# Side-chain changes in a minibinder for an AraC-type domain

The target was an AraC-type arabinose-binding/dimerisation domain-containing protein from Actinomycetes: MVEELCGRAGSRGGRPGATAVIDNDSAKVVAFEFAEGDELREHAARHPVLIQVIRGRVSFELPDRTVELAPGALLHLTPMLRHAVRALEPTTLTVTMLLPHA

The starting design was an 89-residue minibinder: SGLNLKNFEEMYRAVEKVLKAKGVPDWEKVLPIADTVILLLMFSGFSSREINRVVEKMIENPNVIIELDELHPRDIEKANKLAEELAAQ

Backbone model:
Amino acid sequence: MVEELCGRAGSRGGRPGATAVIDNDSAKVVAFEFAEGDELREHAARHPVLIQVIRGRVSFELPDRTVELAPGALLHLTPMLRHAVRALEPTTLTVTMLLPHA
Amino acid sequence: SGLNLKNFEEMYRAVEKVLKAKGVPDWEKVLPIADTVILLLMFSGFSSREINRVVEKMIENPNVIIELDELHPRDIEKANKLAEELAAQ
Repeated sequence: MVEELCGRAGSRGGRPGATAVIDNDSAKVVAFEFAEGDELREHAARHPVLIQVIRGRVSFELPDRTVELAPGALLHLTPMLRHAVRALEPTTLTVTMLLPHA
Repeated sequence: SGLNLKNFEEMYRAVEKVLKAKGVPDWEKVLPIADTVILLLMFSGFSSREINRVVEKMIENPNVIIELDELHPRDIEKANKLAEELAAQ
């Protein structure tokens, strides 16, 4: 059980901190902690991912649009879909990677 | 020995320690690059085991850090594939 997702990592001067809170054969969940204005440059996940904001707000740059993500929203990204992330305020964000069964 | 680090700060400190110990030229400039690359791996769907293997390769050969950082913005697919290959060694 993960009792608290916020504050498990810290911003690193313009970039978020990160820690794996769940890591097993079926799923990996990474908690990311952004300060306002922290960024991660364009990248793409090898697996389908679900992205949720636990607190705060982020901007996601996708190939054909930009979306804002806040608590209550759920973003599903297909494998290798490029995206960049910028925090609009202090943010805790989870990325859940949907892994094939081993 | 195999690394079993779970959070980003532990991985960062492991790289820092070895870069200093090996006397890598300009390690103070290389370390922020390693910081970025590890974070990108965590966002890119690599398991903790895979990331630890890549960190081991960075420690063994610091040029891996520069190679991944330079490749990634130009070709994300190739960068992910290189990281996969490193993790499999």

Let's begin with the site. The target's strands offered a nonpolar patch around F32, L40 and V95, while its loops carried the arginines R12, R15, R41 and R46. The binder laid helix 2 across the patch, with helix 1 near target R12 and helices 4 and 5 along the target's R41–R46 loop. All the structures and binding outcomes here were predicted by computer, not measured.

## D35→W

Our first mutant, D35→W in binder helix 2, came out far behind the start in the prediction. Aspartate had formed salt bridges with target R12 and R15, whereas the tryptophan mutant could not be placed reliably. A bulky, neutral ring was probably a poor substitute for that negative charge.

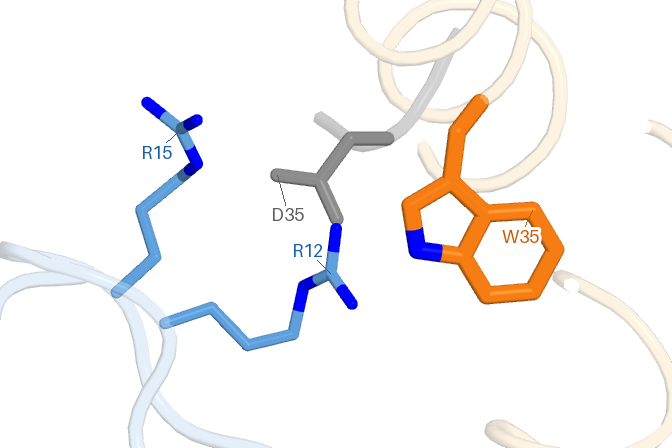
D35→W laid onto the earlier pose, with the old side chain gray, the new one orange, and target R12 and R15 blue. Each close-up shows one of several predicted models, with close polar atoms joined by dashes; some don't hold up in repeat predictions, and the text doesn't count them.

## N80→E

In helix 5, N80→E finished about level and was not kept. Asparagine had hydrogen-bonded to the backbone of target A44 and leaned on R46. Glutamate rested against target M80 instead, at no apparent net cost.

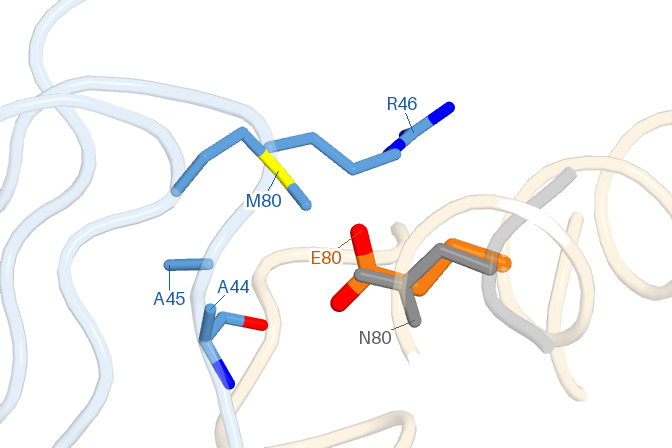
N80→E with target A44, A45, R46 and M80.

## N7→S

N7→S, in the loop before helix 1, also made little difference, so the start remained the working design. Asparagine had lain against target T19, while the shorter serine only grazed A18 and T19.

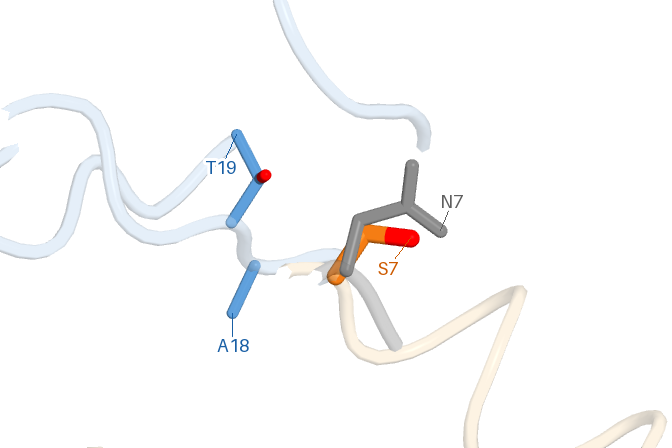
N7→S beside target A18 and T19.

## G45→N

Just past helix 2, the loop mutation G45→N came out behind. Glycine had brushed target A45, R46, H47 and M97, and with asparagine the binder's placement became uncertain. Perhaps this turn needed glycine's small size or backbone freedom.

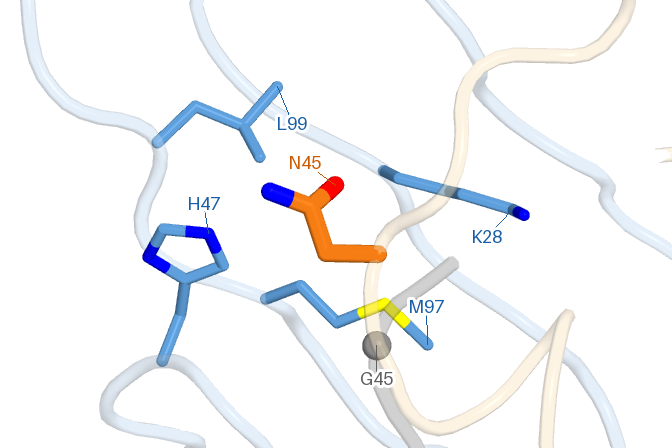
G45→N with target K28, H47, M97 and L99.

## F46→Y

Next door, F46→Y fell behind in the prediction. Phenylalanine had set its ring against target R46 while its backbone hydrogen-bonded to target K28. Tyrosine added only a hydroxyl, but without a dependable model of the complex, the cause stayed unclear.

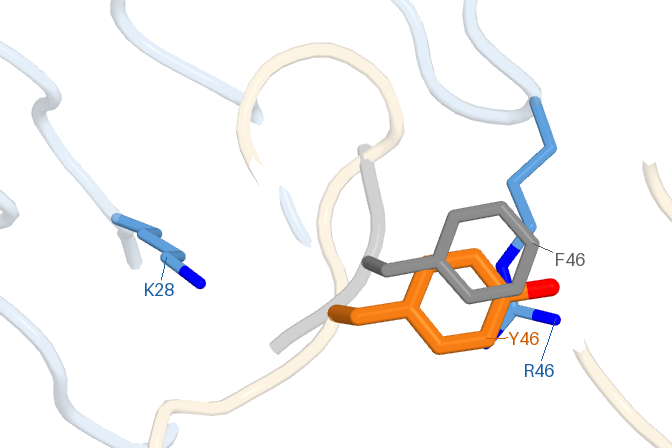
F46→Y near target K28 and R46.

## P73→K

P73→K, in helix 4, came out ahead and became the working design. Proline had scarcely reached target R41. Lysine lay against it, although that brought two positive charges together. Elsewhere, binder D35 gained packing against target R12, while binder K6 and F8 lost backbone hydrogen bonds. These contacts did not clearly explain the gain; removing a proline may have eased the helix.

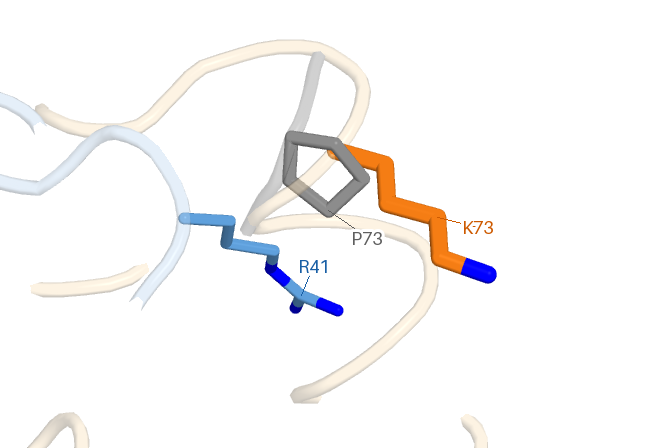
P73→K beside target R41.

## G45→N again

With K73 in place, G45→N came out far behind. Glycine's backbone had hydrogen-bonded to target H47. Asparagine instead met target L99, the binder shifted, and binder D35 and L39 lost packing against target R12 and R15, respectively. Making room for a side chain here seemed to disturb the wider interface.

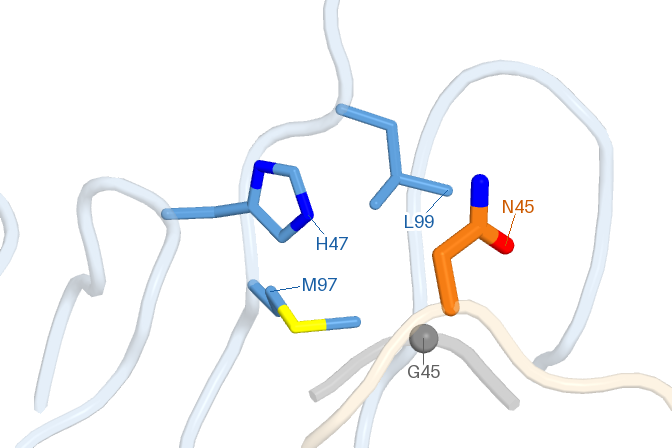
G45→N with target H47, M97 and L99, the old binder laid onto the new pose.

## L40→F

Back in helix 2, L40→F landed far behind the working design. The binder's leucine had nestled against target L40, R41 and H43, but phenylalanine yielded no trustworthy arrangement. Both were nonpolar, so the larger, rigid ring was the likely problem.

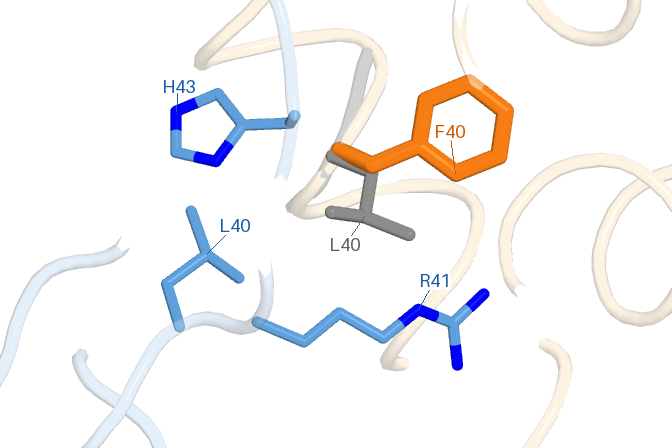
Binder L40→F laid onto the earlier pose, with target L40, R41 and H43.

## N7→S again

Repeated alongside K73, N7→S left the prediction about even and was set aside. By now asparagine only skimmed target T19, and serine did the same, so there was apparently little to lose.

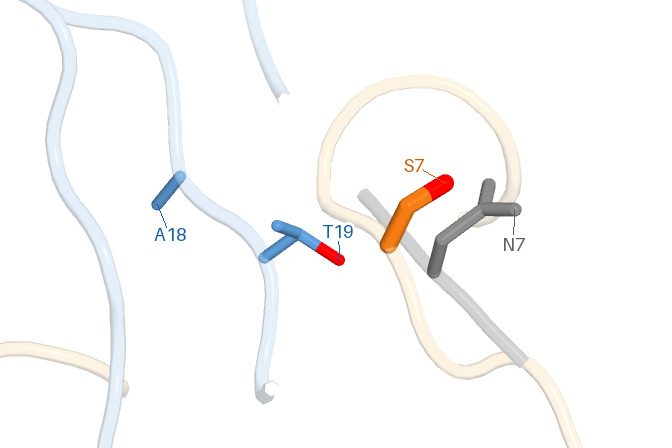
N7→S near target A18 and T19.

## E84→Y

The helix 5 mutant E84→Y came out behind. Glutamate had made a salt bridge with target R46. Tyrosine still lay against that arginine and hydrogen-bonded to it, but offered no opposite charge, and binder F46 and N80 lost their packing there. A neutral hydrogen bond probably could not cover those losses.

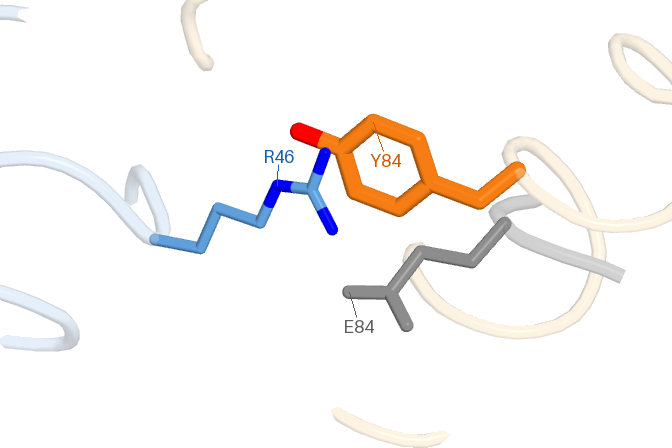
E84→Y beside target R46.

## F46→T

With the loop mutation F46→T, the binder dropped behind the working design. Threonine kept the backbone hydrogen bond to target K28 but gave up the ring's contact with target R46, and binder S44 lost its backbone bond to that arginine. A short, polar side chain seemed unable to support R46 as a flat ring had.

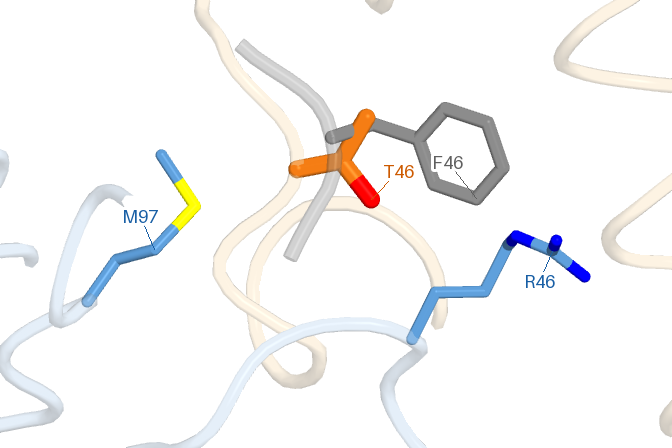
F46→T with target R46 and M97.

## F8→S

F8→S, in helix 1, came out far ahead in the prediction and joined K73 in the working design. Just before this mutation, phenylalanine had simply rested on target R12. Serine hydrogen-bonded to R12, restored the backbone-to-backbone bond with target A18, and added a bond from its side chain to the A18 backbone. Binder N7 also settled against target A9 and T19.

There were costs: binder E9 lost a salt bridge with target R12, and binder T36 a hydrogen bond to target R15. Even so, a small, polar residue probably suited the exposed backbone of this strand much better.

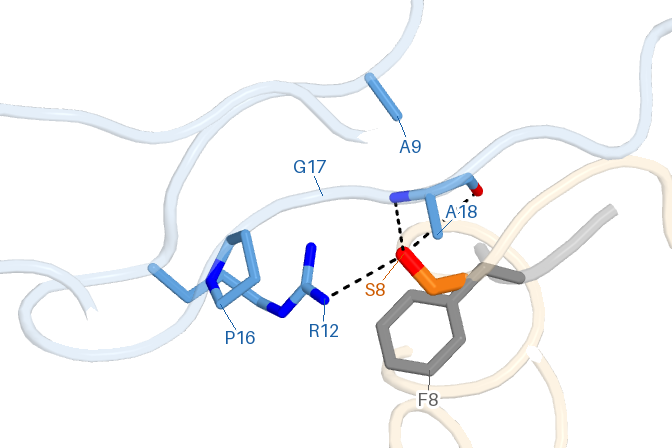
F8→S among target A9, R12, P16, G17 and A18.

## F46→L

On this background, F46→L came out behind. Leucine made a backbone hydrogen bond to target K28 but lost the packing against target R46. Nearby, binder M42 lost contact with target V30, and binder F43 with target I51 and F60. Taken with tyrosine and threonine, this suggested a preference for an unsubstituted aromatic ring.

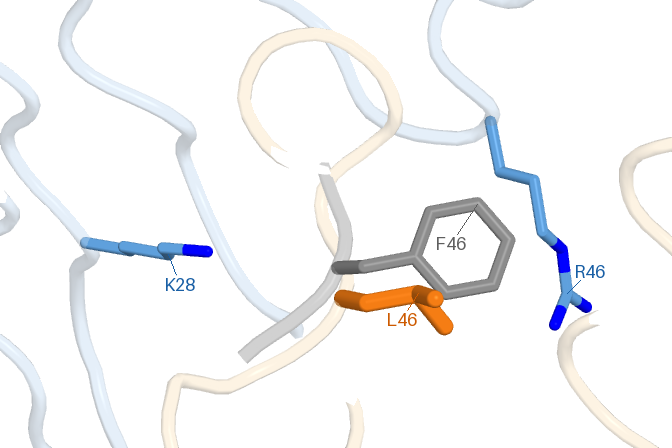
F46→L near target K28 and R46.

## N7→D

N7→D ran about level with the working design and was not carried forward. Asparagine had sat against target A9 and T19, while aspartate made only glancing contact with target R8, A9, A18 and T19. As in the serine mutants, this side chain appeared to matter little.

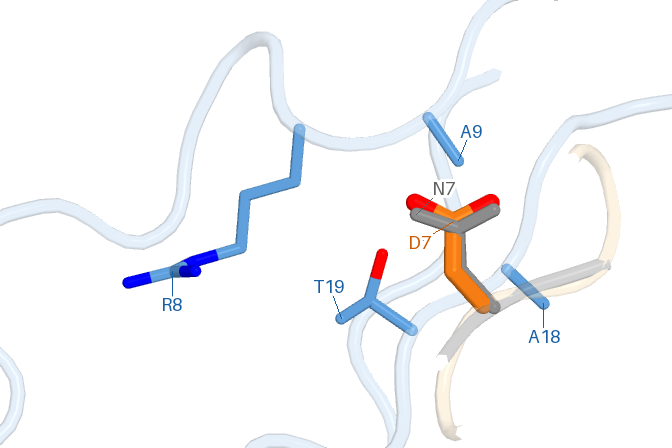
N7→D with target R8, A9, A18 and T19.

## L40→Q

The prediction put L40→Q, in helix 2, behind. Where leucine had touched target L40, R41 and H43, glutamine kept only H43, and binder H72 lost its hydrogen bond to target R41. Together with phenylalanine, this pointed to a need for both nonpolar character and moderate size.

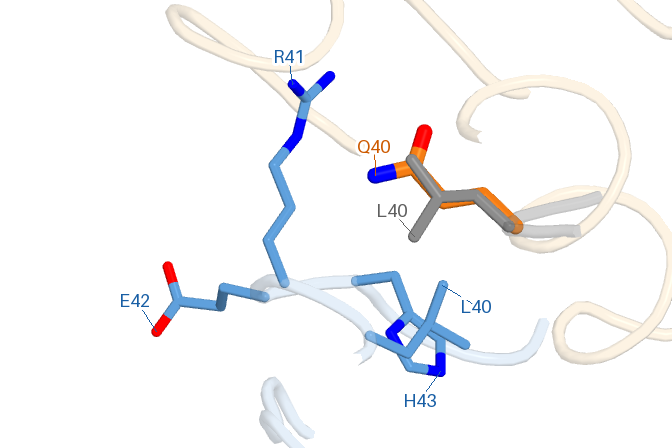
Binder L40→Q with target L40, R41, E42 and H43.

## N80→E again

With S8 and K73 present, N80→E roughly tied with the working design, which stayed unchanged. Glutamate gave up the hydrogen bond to the backbone of target A44, kept contact with target R46 and reached M80. Again, the exchange looked neutral.

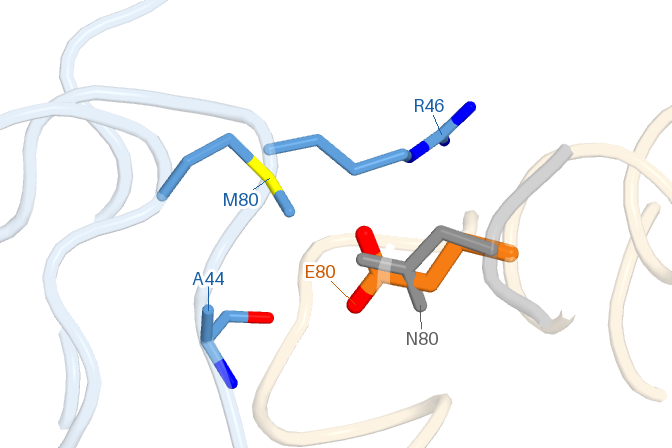
N80→E with target A44, R46 and M80.

## The resulting design

The best design overall carried P73→K and F8→S, and came out far ahead of the start in predicted binding, with a confidently modelled interface.

Its sequence was: SGLNLKNSEEMYRAVEKVLKAKGVPDWEKVLPIADTVILLLMFSGFSSREINRVVEKMIENPNVIIELDELHKRDIEKANKLAEELAAQ

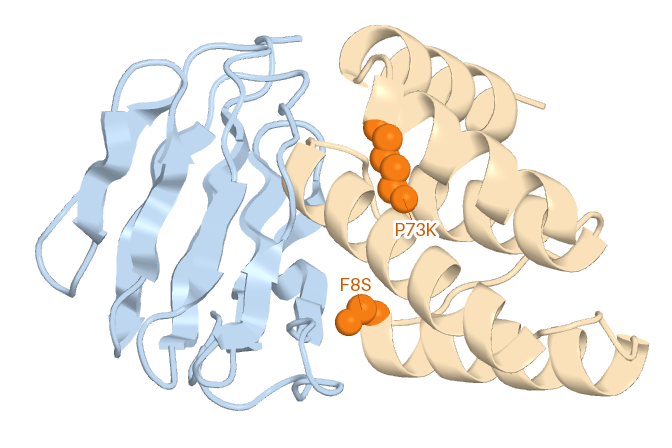
The whole final complex, with the target pale blue, the binder pale orange, and binder S8 and K73 as orange spheres.

## What this target wanted

So what did the predictions favor? At the center, they kept a nonpolar face on binder helix 2, made of L39, L40, M42 and F43, with F43 reaching across the target's strands. Of these, only position 40 was varied, and leucine beat both a larger ring and a polar amide.

Around that core, they favored acidic partners for the target's arginines: binder D35 for R12 and R15, and binder E84 for R46. Binder E50 and D69 made similar salt bridges but went untested. The predictions also preferred a small hydrogen-bonding serine at binder position 8, lysine over proline at 73, glycine at 45 and phenylalanine at 46. Positions 7 and 80 tolerated the polar replacements tried.

The changes to avoid, by these predictions, were bulk at binder positions 8, 40 and 45, a polar residue at 40, replacing the plain ring at 46, and trading the acids at 35 or 84 for neutral aromatics.